# Mutating a minibinder against a Curvibacter protein

The target is the carboxypeptidase regulatory-like domain-containing protein from Curvibacter.

Target sequence: MWGVLWLAGCGGLSLANASDLPAVRQQGGIEYLSGGIGLEESTAIDTESRKWPLTLLFSAKRWQRSVYTADAKVSLRDGHGKLLLQMQADGPFLLLRLAPGTYAVEATLNGKPLQQRIVLKKGEPARVVFVWPEAPTDEPAQD

Starting binder sequence: SPIFDTLYRLLVSIAENGQPDLNILPSAEEFRREIEDAEDEDLREAEHFLRILLNFFEGNPQIVEKLQSYLDVVREQRRRQEEERRRREEEEQ

Predicted starting complex, target first:
């Protein structure tokens, strides 16, 4: 019923280590990592983000007990407008391994796009937040 | 919950202005009053989110200062609620 860290099938495996991180994936030569649902995963990603040049955080008001949001659709383009990456976030975090340069990120949640221009400089990790205005509070409960 | 409305306004201010807008965000004292009656569940979530944001905005002193002031308030309120609960348990025994 609840996904609260039930490790019943583990049989004494050492699952308490870095296994809290989602897998690094790759698209078009660009490594990325997305997630951050739940206390352990969000903490692990937050710590891991120190090693990445770009961290995106997605937030929206409609979550009354949390400002986190998931499922943003992300499009990343370089400074010439070339599409480099297109994916759907697996949680409120997206870490991107990119070379220094200028990038445009479009993130869409519930049909509403937000865009930010990001300049990455060597040795200067960038952290960018996307904040959507309140979505309708009458969104049906998913029960 | 007033906690999460305040945290949302903080994030909007940072996204729009690059810094917290002290004219529209509560002071630490105002925030303390806003959360006096918050349930522990909400305080725990707020503390977690504030810790994440402190790391996320590391290197921006104005943002960090505001986040830290709110985190201190949340942690103090949690300690007060814990102390009050322990006193009640002792009185019942």
């Amino acid at each position: 019923m609840w996904g609260v860290l039930w490790l019943a099938g583990c049989g004494g495996l050492s699952l308490a280590n870095a296994s809290d991180l989602p897998a690094v994936r790759q698209q078009g030569g660009i490594e990325y990592l997305s997630g951050g649902i739940g206390l352990e995963e969000s903490t692990a990603i937050d710590t891991e983000s120190r090693k990445w040049p770009l961290t995106l955080l997605f937030s929206a008001k409609r979550w009354q007990r949390s400002v986190y949001t998931a499922d943003a659709k992300v499009s990343l383009r370089d400074g010439h407008g070339k599409l480099l990456l297109q994916m759907q976030a697996d949680g409120p975090f997206l870490l991107l391994r990119l070379a220094p340069g200028t990038y445009a990120v479009e993130a869409t949640l519930n049909g509403k796009p937000l865009q930010q221009r990001i300049v990455l400089k060597k040795g200067e990790p960038a952290r960018v937040v996307f904040v959507w205005p309140e979505a309708p509070t009458d969104e049906p409960a998913q029960d | 919950s007033p906690i999460f409305d305040t945290l949302y306004r903080l994030l909007v201010s940072i996204a729009e202005n690059g810094q917290p807008d002290l004219n529209i965000l509560p002071s630490a004292e105002e925030f303390r009053r806003e959360i006096e009656d918050a349930e522990d569940e909400d305080l725990r979530e707020a503390e977690h989110f504030l810790r994440i944001l402190l790391n996320f905005f590391e290197g921006n002193p104005q943002i960090v200062e505001k986040l830290q002031s709110y985190l201190d308030v949340v942690r103090e309120q949690r300690r007060r609620q814990e102390e009050e609960r322990r006193r009640r348990e002792e009185e019942e025994q």

All structures and binding effects described here are computed predictions, not measurements.

## Variant 1: histidine in place of Glu45, serine in place of Asn55

Q: The binder's Glu45 grazes target Arg65 and Ser66, while its Asn55 packs against target Asp46 and hydrogen-bonds to Asp46, Arg50 and Arg127. Evaluate the effect of these mutations on affinity.

A: Predicted affinity increases, so this variant becomes the parent, the design on which further mutations are made. His45 only brushes target Arg65, and Ser55 bonds to the same three partners as asparagine. Serine may fit this polar site with less crowding, though neither mutation is tested alone.

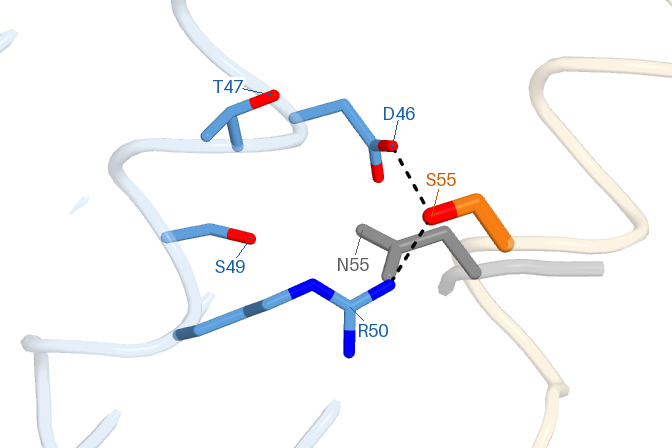
Serine (orange) in place of binder Asn55 (gray), with target residues including Asp46 and Arg50 (blue). Each close-up shows one of several predicted models, with close polar atoms joined by dashes; the text goes by what most predictions agree on, which may be fewer bonds.

## Variant 2: aspartate in place of His45, alanine in place of Ser55

Q: Binder His45 skims target Arg65, and binder Ser55 hydrogen-bonds to target Asp46, Arg50 and Arg127. Say whether these mutations raise binding.

A: They don't; predicted binding falls sharply, and the parent stays. Asp45 has no lasting target contact, and Ala55 barely reaches serine's partners. The missing hydroxyl is a likely cause, although the new negative charge could contribute.

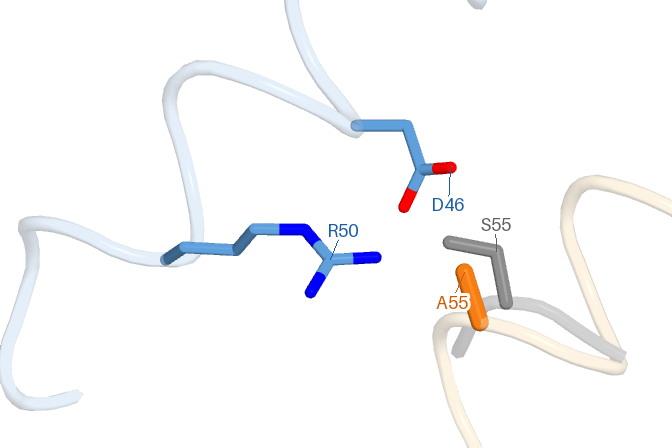
Alanine in place of binder Ser55, with target Asp46 and Arg50.

## Variant 3: methionine in place of Phe49, lysine in place of Ser55, leucine in place of Phe56

Q: Binder Phe49 rests on target Val67 and Tyr68. Binder Ser55 bonds to the polar site, and its neighbor Phe56 lies against target Thr55, Leu57, Arg127 and Val128. In what direction, if any, would binding move?

A: Steeply downward in the prediction, so the parent is kept. Met49 loses target Val67, Leu56 loses target Val128, and Lys55 leans on target Asp46 without serine's hydrogen bonds. A few new contacts form, but apparently cannot make up for those bonds and the aromatic rings.

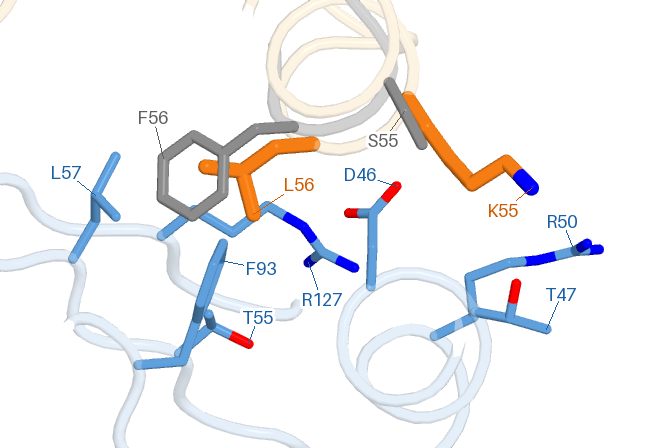
Leucine in place of binder Phe56 and lysine in place of Ser55, with target Asp46, Arg50, Leu57 and Arg127.

## Variant 4: alanine in place of Glu41

Q: Binder Glu41 just reaches target Arg65. May I ask whether this mutation reduces the binder's hold?

A: No, the modelled hold is essentially unaffected, and the parent stays. Ala41 also grazes target Arg65, while binder Phe49 gains packing with target Arg65 and Ser66. The glutamate's charge seems dispensable here.

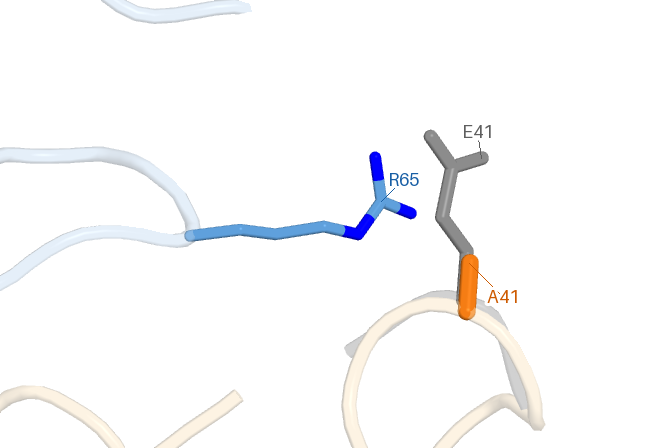
Alanine in place of binder Glu41, with target Arg65.

## Variant 5: valine in place of His48, aspartate in place of Phe56

Q: Binder His48 touches target Leu39 and hydrogen-bonds to Ser42. Binder Phe56 covers the target strands around Leu57 and Val128. Would you expect these mutations to loosen the hold?

A: Yes, the predicted hold loosens greatly, and both are discarded. No reliable bound arrangement emerges. Burying a carboxylate against nonpolar side chains is probably costly, and valine cannot supply histidine's side-chain hydrogen bond.

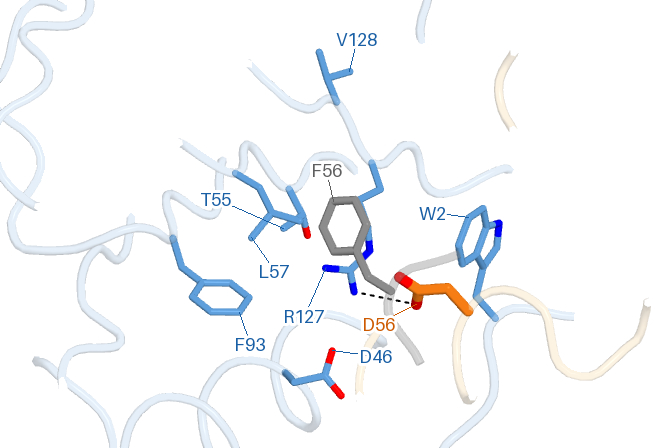
Aspartate in place of binder Phe56, with target Leu57, Phe93, Arg127 and Val128.

## Variant 6: glutamine in place of Phe56

Q: Binder Phe56 packs against target Thr55, Leu57, Arg127 and Val128. Evaluate the effect of this single mutation on affinity.

A: Computed affinity decreases sharply, and the parent stands. The binder can no longer be placed with confidence. This variant isolates position 56 and suggests that even an uncharged polar side chain is a poor substitute for the hydrophobic ring.

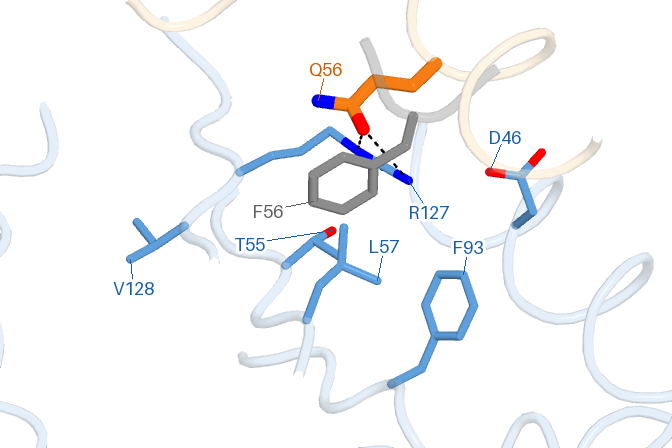
Glutamine in place of binder Phe56, with target Thr55, Leu57, Arg127 and Val128.

## Variant 7: histidine in place of Tyr8

Q: In the binder's first helix, Tyr8 touches target Ala60, Lys61 and Val131 through Pro133, and hydrogen-bonds to the target backbone at Trp132. Say whether histidine raises binding.

A: It does in the prediction, and this becomes the parent. His8 rests on target Ala60 and bonds to the backbone of both Trp132 and Pro133. Binder Leu11 and Val12 gain packing against target Val131, perhaps because the smaller ring lets the helix settle closer.

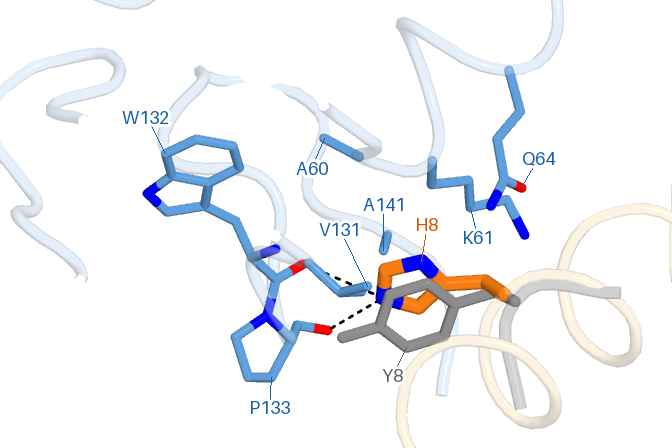
Histidine in place of binder Tyr8, with target Ala60, Val131, Trp132 and Pro133.

## Variant 8: glutamate in place of His48, arginine in place of Ser55

Q: Binder His48 hydrogen-bonds to target Ser42, and binder Ser55 to target Asp46, Arg50 and Arg127. Which way, if any, would these mutations move binding?

A: Far downward, as modelled; neither is kept. Glu48 packs against target Leu39 but loses the Ser42 bond. Arg55 forms a salt bridge with target Asp46, yet sits near the target's positive Arg50. Repulsion and lost hydrogen bonds plausibly outweigh the bridge.

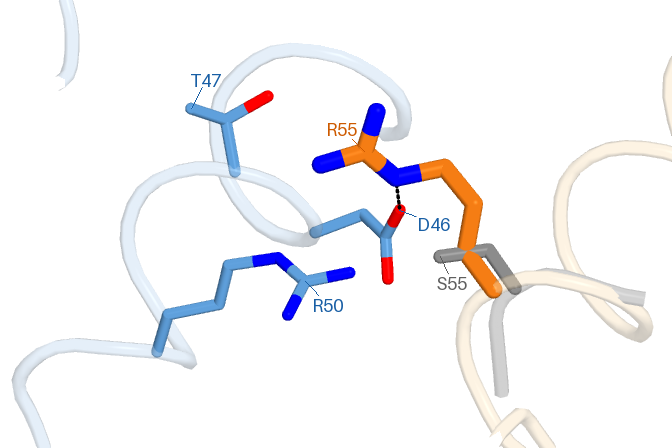
Arginine in place of binder Ser55, with target Asp46, Thr47 and Arg50.

## Variant 9: asparagine in place of Leu11, arginine in place of Ala15

Q: Binder Leu11 and Ala15 both lie against target Val131. Do these mutations reduce how well the binder holds on?

A: Yes, the predicted hold is greatly reduced, and the parent remains. The complex is too uncertain to show contacts. Valine offers a nonpolar surface, which probably suits neither an amide nor a bulky charged group.

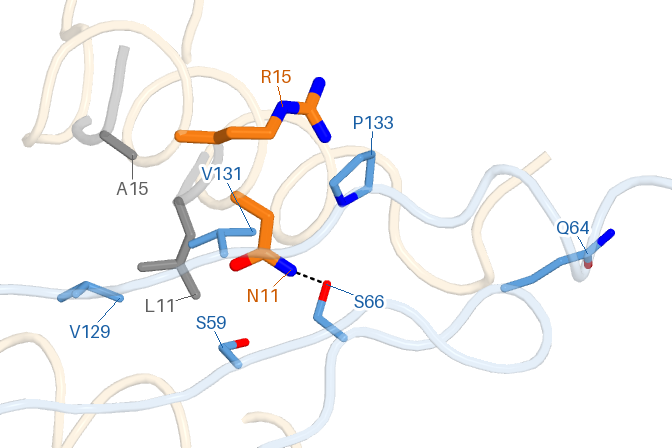
Asparagine in place of binder Leu11 and arginine in place of Ala15, with target Val129, Val131 and Pro133.

## Variant 10: valine in place of Leu11

Q: Binder Leu11 touches target Val131. Would you expect a smaller hydrophobic residue to loosen the hold?

A: Yes, the computed hold loosens, so leucine stays. Val11 still meets target Val131, leaving the contacts no clear explanation to offer. Valine's shorter reach or lower helix preference may be responsible.

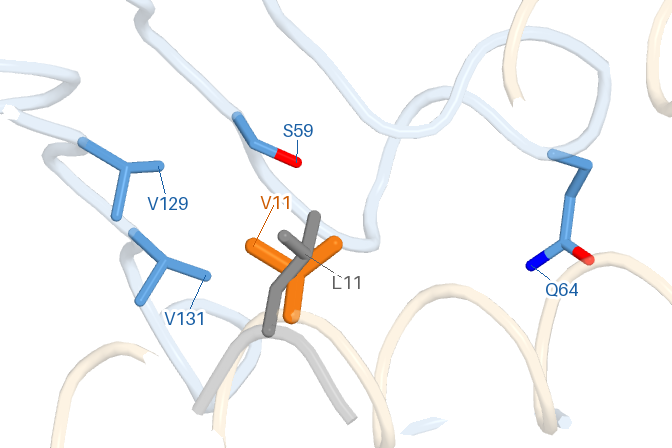
Valine in place of binder Leu11, with target Val129 and Val131.

## Variant 11: serine in place of Ala38

Q: Ala38 sits in a binder loop with no persistent target contact. Evaluate this mutation's effect on affinity.

A: There is no discernible effect on predicted affinity, and the parent is retained. Ser38 also stays off the target. The salt bridge from binder Asp5 to target Lys61 disappears, suggesting that it contributes little.

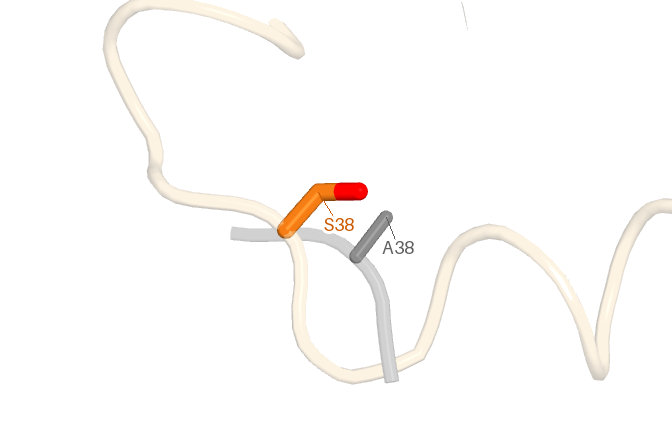
Serine in place of binder Ala38, with no target residue near enough to draw.

## Variant 12: arginine in place of Asp5, methionine in place of Arg9, leucine in place of Phe56

Q: The binder's Asp5 pairs with target Lys61, its Arg9 has no regular target partner, and its Phe56 covers the target strands around Leu57. Say whether these mutations raise binding.

A: They don't; predicted binding drops heavily, and none is carried forward. No dependable complex is found. Losing the ring and facing target Lys61 with a positive charge are both plausible causes, inseparable here.

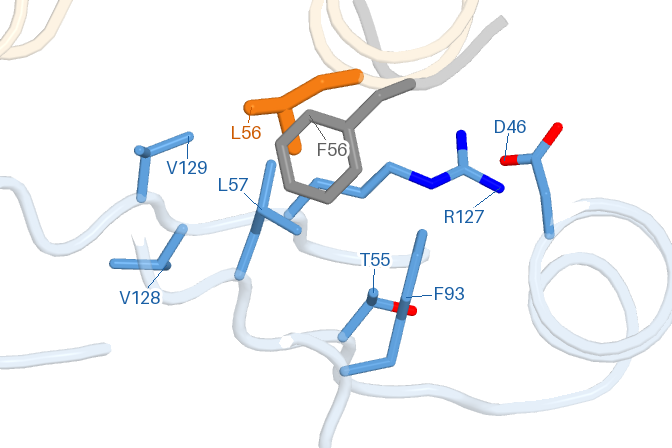
Leucine in place of binder Phe56, with target Leu57, Phe93, Arg127 and Val128.

## Variant 13: asparagine in place of Leu22, tyrosine in place of Phe57, glutamine in place of Arg75

Q: Binder Phe57 rests on target Val129. The binder's Leu22, in a loop, and Arg75, in its fourth helix, lack stable target contacts. In what direction, if any, would binding move?

A: Upward, by prediction, making this the parent. Tyr57 keeps the same contact, and Asn22 and Gln75 remain off the interface. Binder His48, Ser55 and Phe56 gain interactions with target Ser42, Arg127 and Val129 respectively, while binder Val12 leaves target Val131. The binder may be seated better, but no single mutation can be credited.

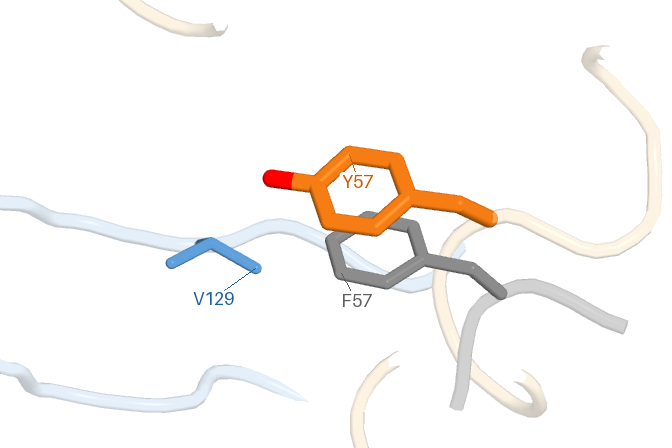
Tyrosine in place of binder Phe57, with target Val129.

## Variant 14: glutamine in place of Phe4, tyrosine in place of Ile52, leucine in place of Phe56

Q: Binder Phe4 touches target Arg65 and Ser66, binder Ile52 meets target Asp46 and Phe93, and binder Phe56 spans the target strands. Might I ask whether these mutations reduce the hold?

A: Yes, the modelled hold is much reduced, and the parent stays. The binder has no trustworthy placement. Tyrosine may crowd isoleucine's site, while the other mutations remove aromatic packing.

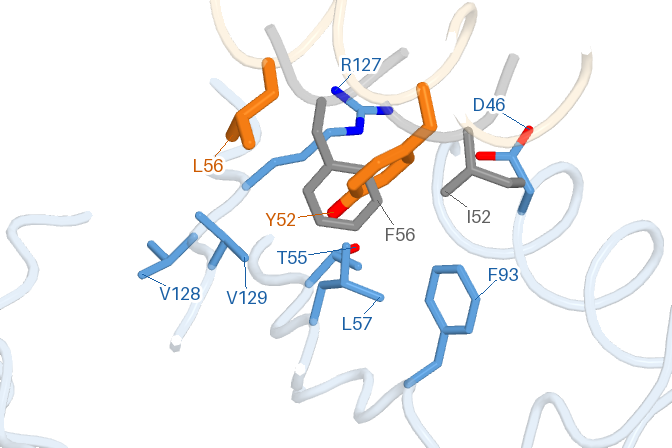
Leucine in place of binder Phe56 and tyrosine in place of Ile52, with target Asp46, Leu57 and Phe93.

## Variant 15: phenylalanine in place of His48

Q: Binder His48 now packs against target Leu39, Ser42 and Thr43, and hydrogen-bonds to target Ser42, Thr43 and Tyr68. Would you expect phenylalanine to loosen the hold?

A: Yes, it is predicted to loosen, so histidine is kept. Phe48 preserves the packing but none of those bonds. Binder Ser55 and Glu58 also lose their links to target Arg50. Histidine's ring nitrogens probably matter among these hydroxyl groups.

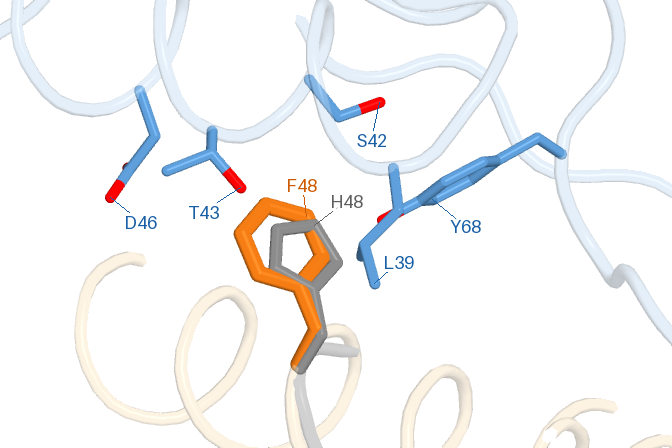
Phenylalanine in place of binder His48, with the old binder overlaid on the new pose beside target Leu39, Ser42, Thr43 and Tyr68.

## Variant 16: valine in place of Ile3

Q: Ile3, early in the binder's first helix, makes no sustained target contact. Evaluate this mutation's effect on affinity.

A: Computed affinity shows no discernible change, and the parent stands. Val3 likewise stays off the interface. New packing of binder Phe4 on target Val67, and of binder Arg44 on target Leu39, brings no evident benefit.

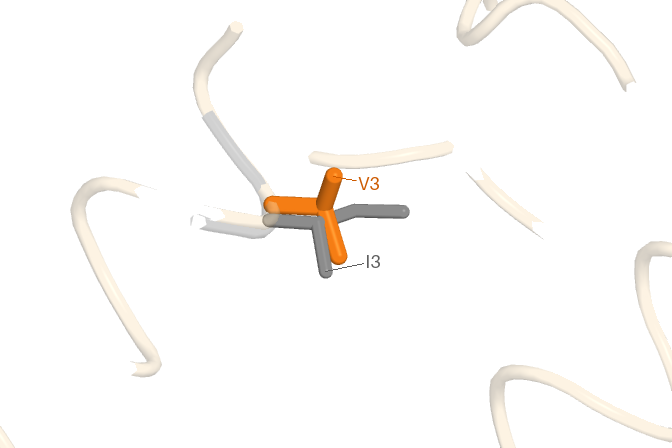
Valine in place of binder Ile3, with no target residue close enough to show.

## Variant 17: isoleucine in place of Leu11, isoleucine in place of Ser55, tyrosine in place of Phe56

Q: Binder Leu11 touches target Val131, binder Ser55 bonds to target Arg50 and Arg127, and binder Phe56 lies across the target strands. Say whether these mutations raise binding.

A: They don't; predicted binding is far lower, and all are dropped. Ile11 adds contact with target Val129, but Ile55 merely packs against target Arg127, and Tyr56 loses target Thr55 and Phe93. Removing a hydroxyl from the polar site and adding one to the nonpolar site may both hurt.

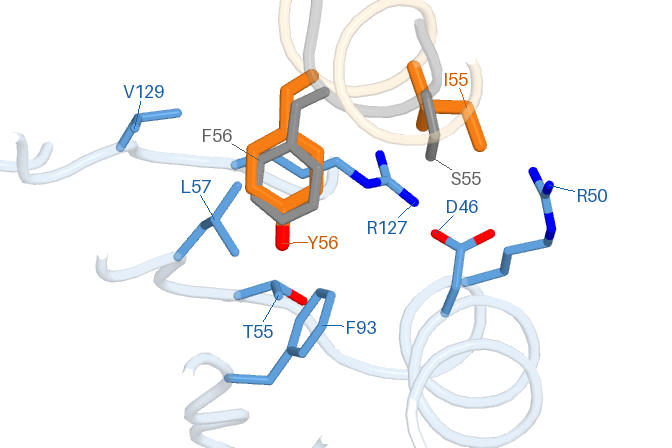
Tyrosine in place of binder Phe56 and isoleucine in place of Ser55, with target Arg50, Thr55, Phe93 and Arg127.

## Variant 18: histidine in place of Leu11, aspartate in place of Ser55

Q: Binder Leu11 rests on target Val131, and binder Ser55 hydrogen-bonds to target Arg50 and Arg127. Which way, if any, would binding move?

A: Sharply downward in the model, so the parent is unchanged. His11 bonds to target Ser59 and packs against Val129 and Val131, while binder Tyr57 loses target Val129. Asp55 forms a salt bridge with target Arg50 but approaches the target's negative Asp46. Either charge at binder position 55 seems to meet repulsion, though His11 may share the blame.

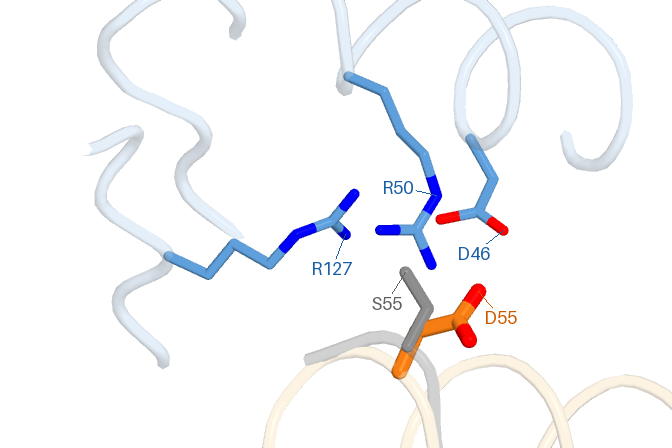
Aspartate in place of binder Ser55, with target Asp46, Arg50 and Arg127.

## What this target wants from a binder

The best design is variant 13, which also carries the mutations of variants 1 and 7 and is predicted to bind far better than the starting design.

Final sequence: SPIFDTLHRLLVSIAENGQPDNNILPSAEEFRREIEDAEDEDLRHAEHFLRILLSFYEGNPQIVEKLQSYLDVVQEQRRRQEEERRRREEEEQ

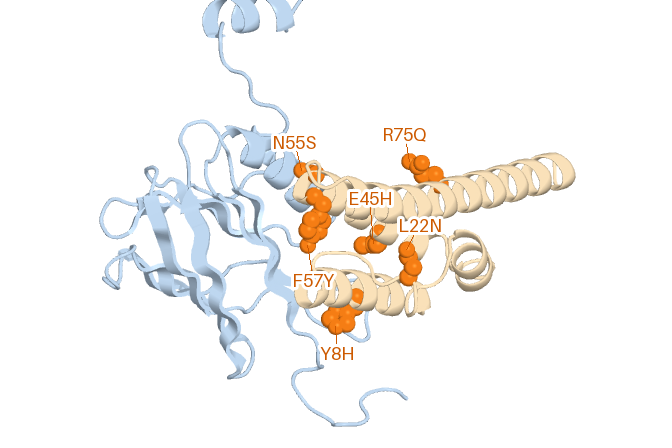
The final complex, with the target pale blue, the binder pale orange and side chains that differ from the start as orange spheres.

The predictions favor an interface carried by the binder's first and third helices. On the third, they favor phenylalanine at position 56, against the target strands around Leu57, Phe93 and Val128. Binder position 55 suits a small, neutral hydrogen-bonding residue such as serine, beside the opposite charges of target Asp46 and Arg50. Histidine at binder position 48 serves the polar groups of target Ser42, Thr43 and Tyr68. Binder Phe49, Ile52 and Tyr57 add packing, though none is tested alone.

On the first helix, the predictions favor histidine at position 8, bonding to the target backbone, and leucine at position 11, against target Val131. Binder positions 3, 38 and 41 tolerate the mutations tried.

The clearest things to avoid in the binder are glutamine at 56, phenylalanine at 48 and valine at 11, each of which lowers predicted binding by itself. On the less direct evidence of combined mutations, the predictions also disfavor charged or nonpolar side chains at 55, polar ones at 11, and leucine, tyrosine or aspartate at 56.